The target is a VOC domain-containing protein: MKPTYIYLPTDDLARSSRYYRETLGLEEAWREGDDTVAFAVPGGGLQLMLSTAPGAQGVMYLVPSVQQFLDSRHAITVVSPPEAIPGGVVVGLEDVSGNAFYVFDQVDPEAPAGS

The starting nanobody, numbered sequentially along its chain, is: QVQLQESGGGLVQAGGSLRLSCAASGTLSSLSVMGWYRQAPGKEREFVATIIDDDFPNYADSVKGRFTISRDNAKNTVYLQMNSLKPEDTAVYYCAVRVGPLSSRVYWGQGTQVTVSS

In silico complex, binder last:
């Protein structure tokens, strides 16, 4: 599993985006609609993901398959069931101390040509 | 803005091999999803393979075991090694990039023709 994003929920995306861009001086990497903005972090490898979607702050880990990840492990607490994202699936999890984290994959090729 | 340039297409006999390359202009994160799609005449564009970083490949069932996707992050380049080619692999092959997992925006290359003769 590869840490890729830190998920940062916000109820005001425009205000939070200004803070990370203007106060912290981070570069916007990409955005999706009015709901999500990602920022690059110095040192590379990780991005911050600001989003209005509900959920706790946590690390997002890329895995080869969410289904295989869940099937190969016991005692996993699911707090958000598997949900479609562009190109794959994400699931919200919780460790034994109640810390949220996410696991996602990119195994669903539903992003068709020309869309 | 991402611009993509494919190369490596051509005419090959059945059972042969080709290697496609796609170079992306500008800066791409290793978190972007790079891949290949193909479109035969009169058919819809179909998924072939995708890769994130250099370590998370995914393949269509019709090409598993014959095609290998790989990626050089330093060069922002993705490759498709096509072995054991069949006439049904004949298509225009398109390079594609998505910049992140929640991004629905897809950048496309112009395509490169692969023709497999019997």
């Amino acid at each position: 599993m590869k840490p890729t994003y830190i998920y940062l929920p916000t109820d005001d995306l425009a205000r939070s985006s200004r803070y990370y861009r203007e106060t912290l001086g981070l570069e916007e990497a990409w955005r999706e609609g009015d709901d999500t903005v990602a920022f690059a972090v110095p040192g590379g490898g990780l991005q911050l993901m600001l989003s209005t979607a509900p959920g706790a702050q946590g690390v997002m880990y890329l895995v080869p398959s969410v289904q295989q990840f869940l099937d190969s492990r016991h005692a996993i607490t699911v707090v958000s069931p598997p949900e479609a994202i562009p190109g794959g699936v994400v699931v919200g999890l919780e460790d034994v101390s109640g810390n949220a984290f996410y696991v996602f994959d990119q195994v669903d090729p539903e992003a068709p040509a020309g869309s | 803005q991402v611009q993509l340039q494919e190369s490596g297409g051509g005419l090959v006999q059945a059972g042969g091999s080709l290697r496609l390359s796609c170079a992306a202009s500008g800066t791409l994160s290793s978190l972007s999803v790079m891949g290949w799609y193909r479109q035969a005449p009169g058919k819809e564009r179909e998924f072939v393979a995708t890769i994130i970083d250099d370590d998370f490949p995914n393949y269509a069932d019709s090409v598993k075991g014959r095609f290998t996707i790989s990626r050089d992050n330093a060069k922002n380049t993705v490759y498709l090694q096509m072995n054991s080619l069949k006439p049904e692999d004949t298509a225009v092959y398109y390079c594609a990039v998505r910049v992140g997992p929640l991004s629905s925006r897809v950048y496309w290359g112009q395509g490169t023709q692969v023709t497999v003769s019997s």

The structures and binding effects described here are all predicted, not measured.

The first variant is L102D, in the binder's CDR3, where the leucine rests against target W30, M49 and I85. After this substitution, the binder is predicted to lose affinity relative to the parent sequence, meaning the best design so far. The aspartate still meets W30 and M49 but loses I85, and burying a charge among these nonpolar side chains is probably costly. Leucine stays.

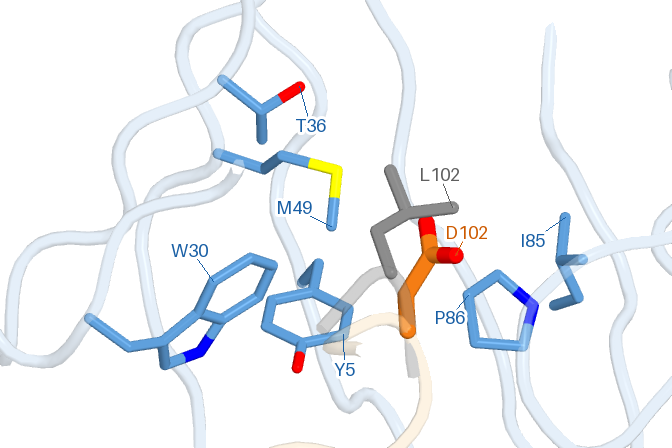
L102D, with the old side chain in gray, the new one in orange, and target residues including W30, M49 and I85 in blue. The close-ups each come from a single predicted structure, whose polar contacts are dashed; the text goes by what most predictions agree on, which may be fewer bonds.

S30N changes a CDR1 serine that has no lasting contact with the target. With it in place, predicted binding is about the same as for the parent sequence. The asparagine finds no stable partner either, which may be why it matters so little, and it is not kept.

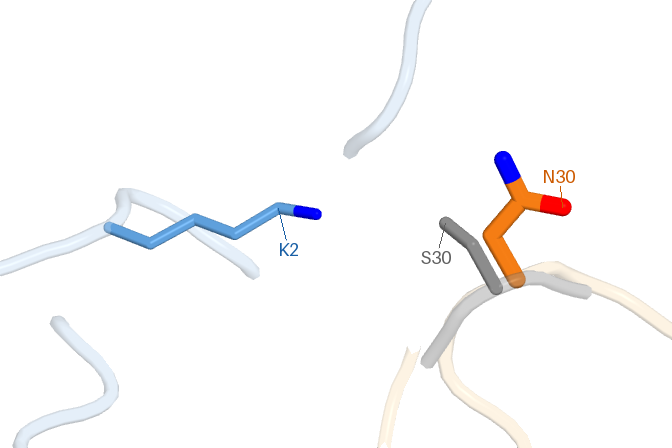
S30N, shown with target K2.

L102I/S104I alters both the leucine beside target W30, M49 and I85 and a CDR3 serine that hydrogen bonds to target E32 through its side chain and backbone. Introducing the pair leaves computed affinity essentially unchanged. Binder I102 keeps the leucine's partners, while I104 retains the backbone bond and trades the side-chain bond for packing against target E32 and P86. The exchange may be roughly even, though the two effects cannot be separated. Neither substitution is retained.

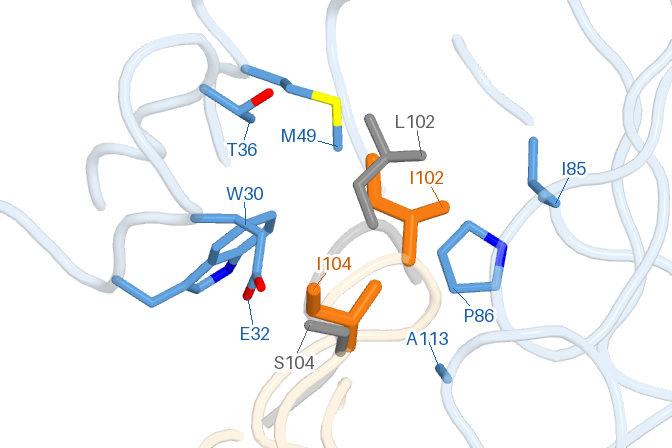
L102I/S104I with target W30, E32, M49, I85 and P86.

N58Y replaces a CDR2 asparagine that touches target V107 and hydrogen bonds to its backbone. The resulting variant is predicted to be a tighter binder than the parent sequence. The tyrosine lies against target P64, Q106 and V107 and hydrogen bonds to the backbones of V63 and Q106. Its longer reach likely helps by bridging two target loops. N58Y joins the parent sequence.

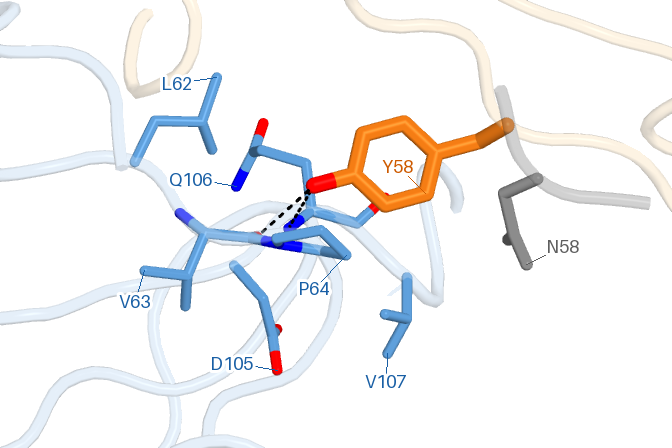
N58Y with target V63, P64, Q106 and V107.

G100V adds a side chain to a CDR3 glycine that only grazes target Y5 and W30. The binder carrying it is predicted to underperform the parent sequence by a wide margin. The valine contacts W30, but other contacts rearrange, and binder L31 loses target T4 and L46. A branched side chain may be too bulky for the loop to sit as before, so glycine stays.

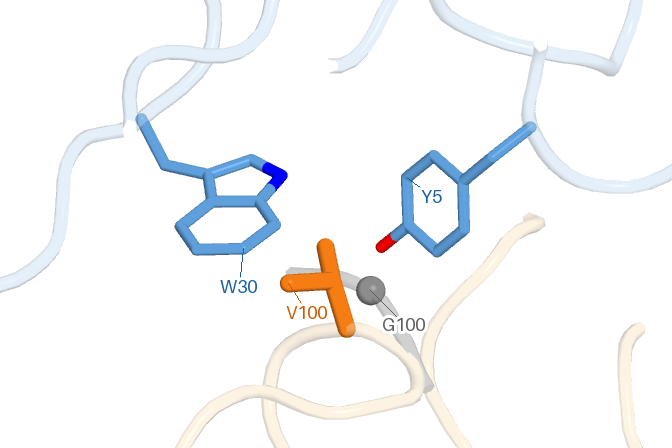
G100V with target Y5 and W30.

R98E reverses the charge of a CDR3 arginine that, in the current parent sequence, hydrogen bonds to the backbone of target P109. After the swap, the binder is expected to show about the same affinity. The glutamate makes no persistent target contact, suggesting that the arginine's bond contributes little. The substitution is set aside.

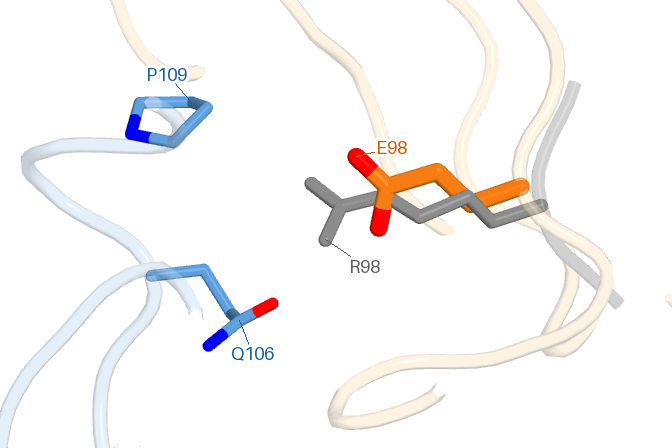
R98E with target Q106 and P109.

P101Y replaces a CDR3 proline nestled against target Y5, F104 and Q106. With tyrosine in place, modelled binding is far weaker than for the parent sequence. The new residue reaches target M60 and I85 and bonds to Y5 through its backbone, but it loses Q106, and neighboring binder L102 loses target F104. The large ring may crowd a patch that L102 already occupies. Proline stays.

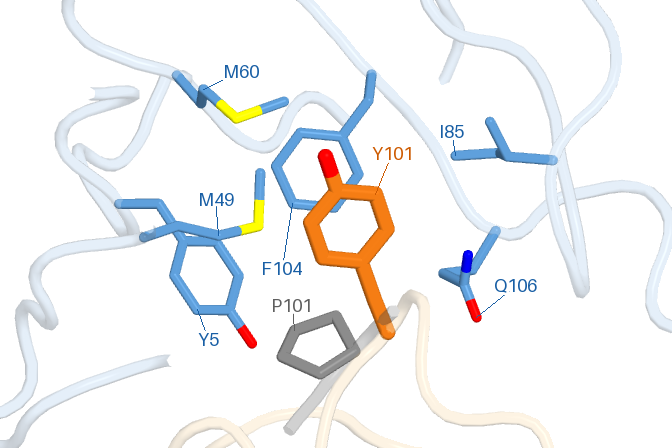
P101Y with target Y5, M60, I85, F104 and Q106.

L102F enlarges the CDR3 leucine, which now touches target Y5, W30, M49, I85 and F104. Introducing it increases predicted affinity. The phenylalanine keeps all those partners and adds target M60 and V90, so it probably fills this hydrophobic pocket on the target's strands more completely. L102F is carried forward alongside N58Y.

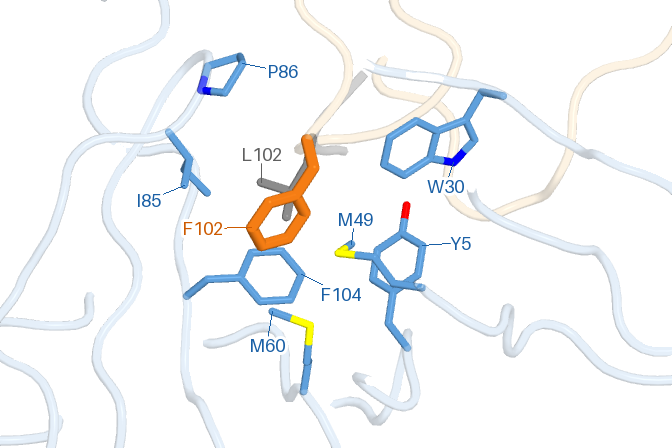
L102F with target Y5, W30, M49, M60, I85 and F104.

Next comes G100A, at the CDR3 glycine that now just brushes target Y5. This variant is predicted to bind about as tightly as the parent sequence. The alanine's methyl group meets target W30, and it seems small enough to fit where valine was costly, though it brings no clear benefit. Glycine is retained.

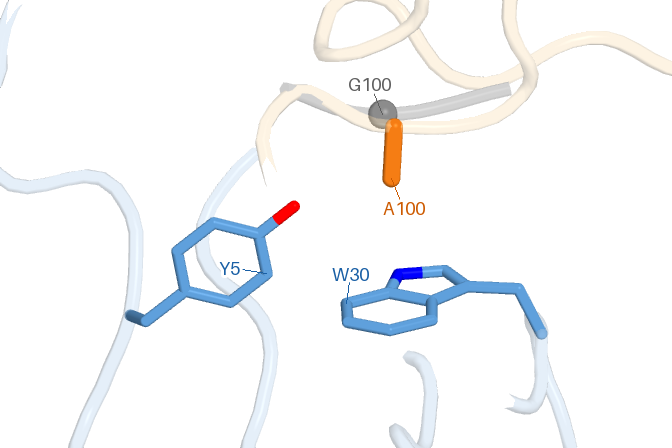
G100A with target Y5 and W30.

S29D/D53Y changes a CDR1 serine in glancing contact with target Q47 and a CDR2 aspartate that forms a salt bridge with target K2. The binder carrying both is predicted to outperform the parent sequence. Binder D29 touches target G44 and hydrogen bonds to Q47 and the G45 backbone. Binder Y53 gives up the salt bridge but lies against target K2, G45 and L62, with hydrogen bonds to T4 and the G45 backbone. This wider network plausibly outweighs the lost charge pair, although neither substitution can be credited alone. Both enter the parent sequence.

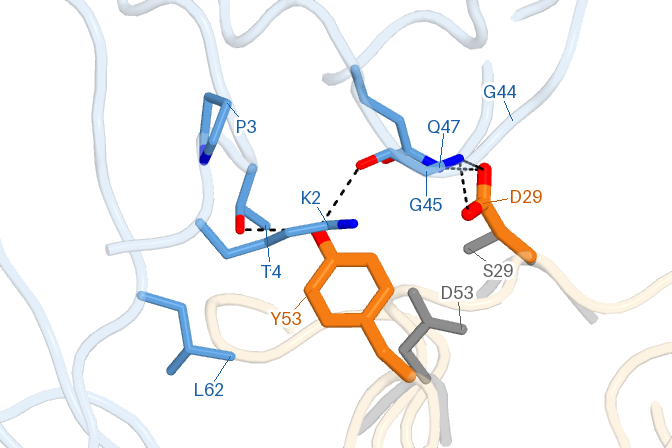
S29D/D53Y with target K2, T4, G44, G45, Q47 and L62.

Y53D/Y58N returns two CDR2 tyrosines to their starting identities. The first engages target K2, T4, G45 and L62, and the second V63, Q106 and V107. After the double reversion, the binder shows a large predicted loss in affinity. Binder D53 recovers its salt bridge to target K2, and N58 bonds to the target backbone at Q106 and V107, but the rings' broader contacts are gone. Binder D29 also loses target G44 and G45, hinting that its grip depends on support from CDR2. Both tyrosines stay.

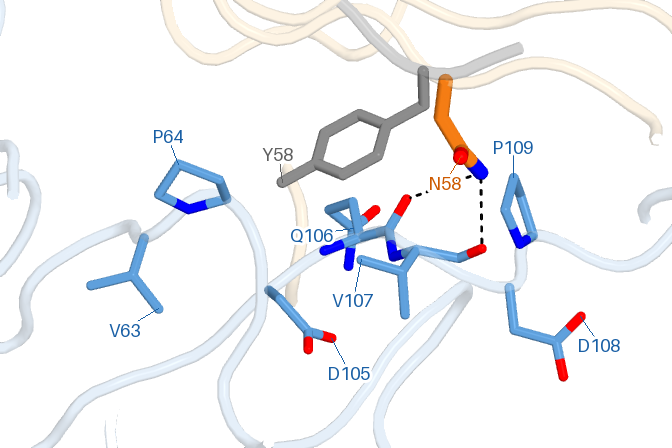
Y58N with target V63, P64, Q106 and V107.

S104D replaces the CDR3 serine that hydrogen bonds to target E32. With aspartate there, computed binding is weaker than for the parent sequence. The hydrogen bonds disappear and two negative charges sit close together. The earlier variant containing I104 lost the side-chain bond with no net penalty, so repulsion and the lost backbone bond are the likelier causes here. Serine stays.

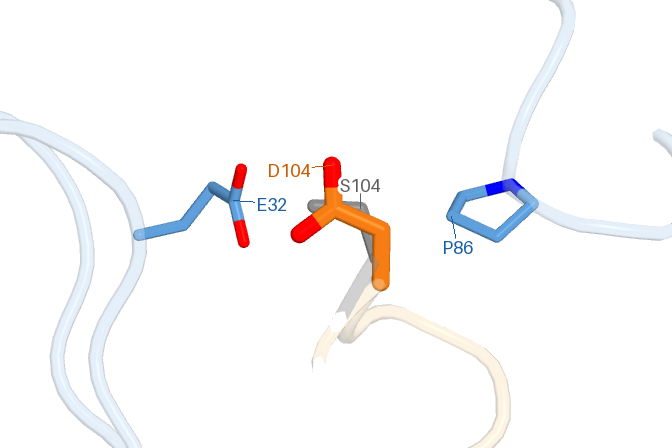
S104D with target E32 and P86.

F56K swaps out a CDR2 phenylalanine that lies across target K2, L62, V63 and P64. Introducing the lysine sharply decreases predicted affinity. Of those partners only L62 remains, and binder D29 again loses target G44 and G45. A flexible, charged chain probably cannot cover this surface as a ring does, and target K2 may repel it. The substitution is dropped.

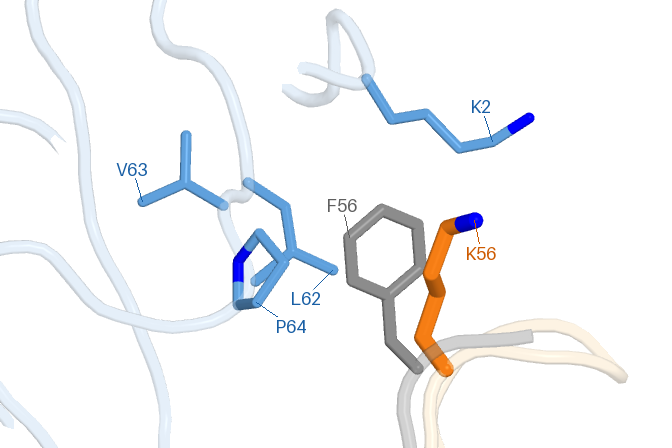
F56K with target K2, L62, V63 and P64.

F56Y adds a hydroxyl to the same ring, beside target K2, L62, V63 and P64. The result is expected to be about as tight a binder as the parent sequence. Tyrosine preserves the packing and adds hydrogen bonds to the backbones of target M1 and K2. Those bonds may merely replace ones to water, leaving the ring as the useful part. Phenylalanine is kept.

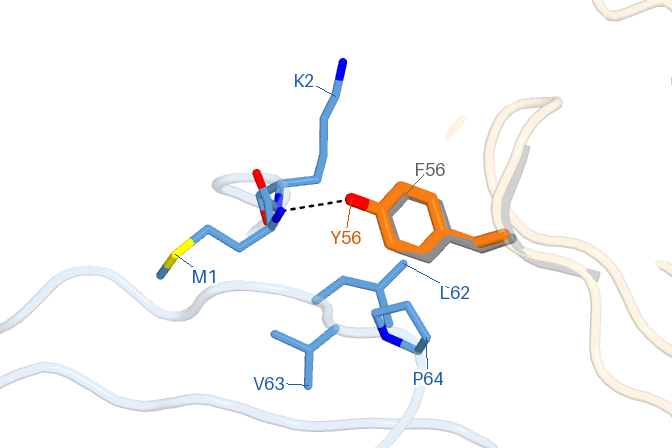
F56Y with target M1, K2, L62, V63 and P64.

F102P replaces the CDR3 ring seated among target Y5, W30, M49, M60, I85, V90 and F104. The binder carrying it falls far short of the parent sequence in predicted binding. Proline touches target W30, M49, I85 and P86 but no longer reaches the others. It likely leaves much of the pocket empty and may also constrain the loop. Phenylalanine remains.

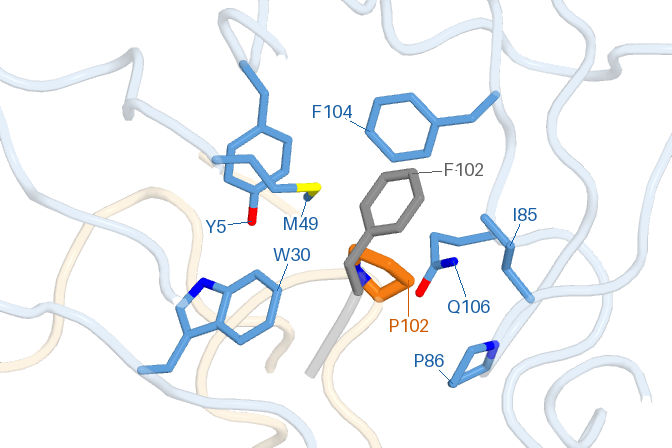
F102P with target Y5, W30, M49, I85, P86 and F104.

P101S revisits the CDR3 proline next to target Y5, F104 and Q106. After this substitution, modelled affinity is on a par with that of the parent sequence. Serine keeps F104 and Q106 and exchanges packing against Y5 for a backbone hydrogen bond to it. Set beside P101Y, this suggests that small size matters more here than proline's rigidity. The parent sequence is unchanged.

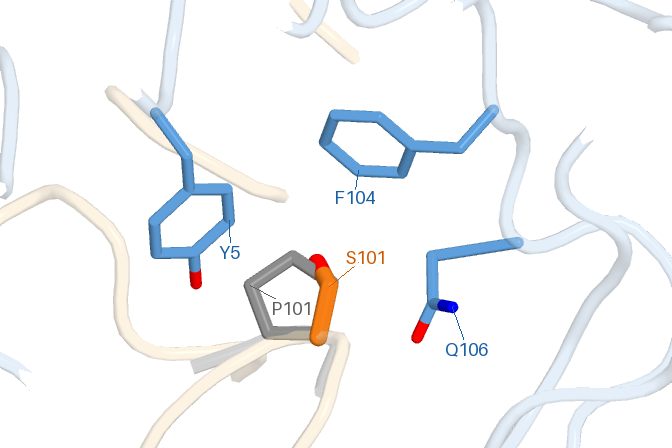
P101S with target Y5, F104 and Q106.

G100L puts leucine at the CDR3 glycine that lightly touches target Y5. With it in place, predicted binding is much weaker than for the parent sequence. The leucine contacts target W30, but the nanobody shifts on the target, and binder D29 loses target G44, G45 and Q47. As with valine, bulk here appears to be accommodated at the expense of CDR1 contacts. Glycine stays.

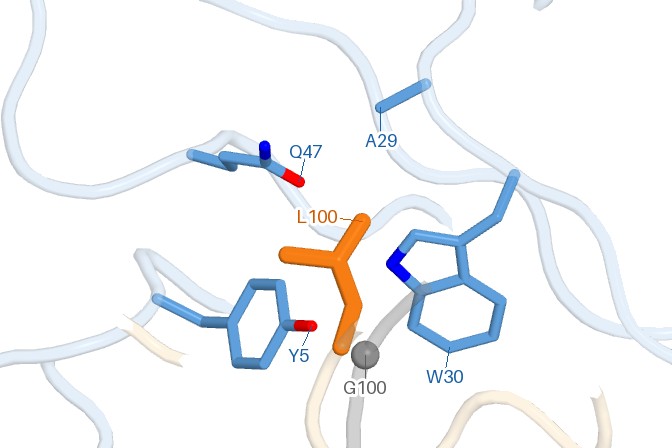
G100L with target Y5, A29, W30 and Q47.

The best design overall carries S29D/D53Y/N58Y/L102F. It has a confidently modelled interface and is predicted to bind far better than the starting nanobody.

Its sequence is: QVQLQESGGGLVQAGGSLRLSCAASGTLDSLSVMGWYRQAPGKEREFVATIIYDDFPYYADSVKGRFTISRDNAKNTVYLQMNSLKPEDTAVYYCAVRVGPFSSRVYWGQGTQVTVSS

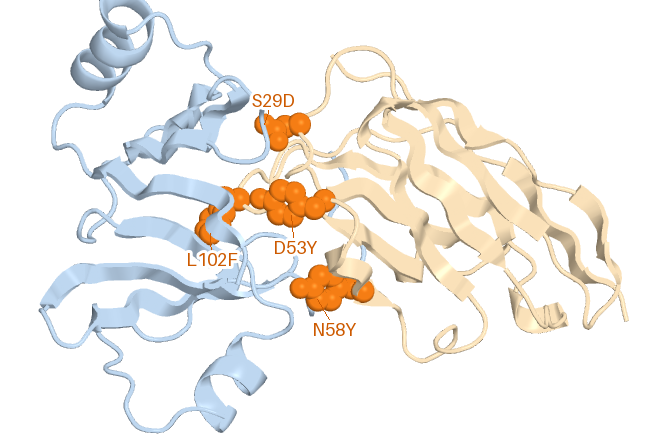
The final complex, with the target in pale blue, the binder in pale orange and the side chains that differ from the start as orange spheres.

Against this target, the predictions favor aromatic side chains at a few binder positions. Position 102 does best with phenylalanine, which reaches across the hydrophobic pocket around target W30, M49, M60 and F104. Position 56 suits phenylalanine or tyrosine against target K2 and L62 through P64, and tyrosine at 58 links the target loops bearing V63 and V107. Binder D29 and Y53 are favored as a pair, hydrogen bonding around target T4, G45 and Q47.

The predictions also favor small binder residues just before F102, with glycine or alanine at 100 and proline or serine at 101, and an uncharged residue at 104 that keeps its backbone bond to target E32. Binder positions 30 and 98 tolerate the substitutions tried. The changes to avoid are bulk at 100 or 101, aspartate or proline at 102, lysine in place of the ring at 56, losing the tyrosines at 53 and 58 together, and a negative charge facing target E32.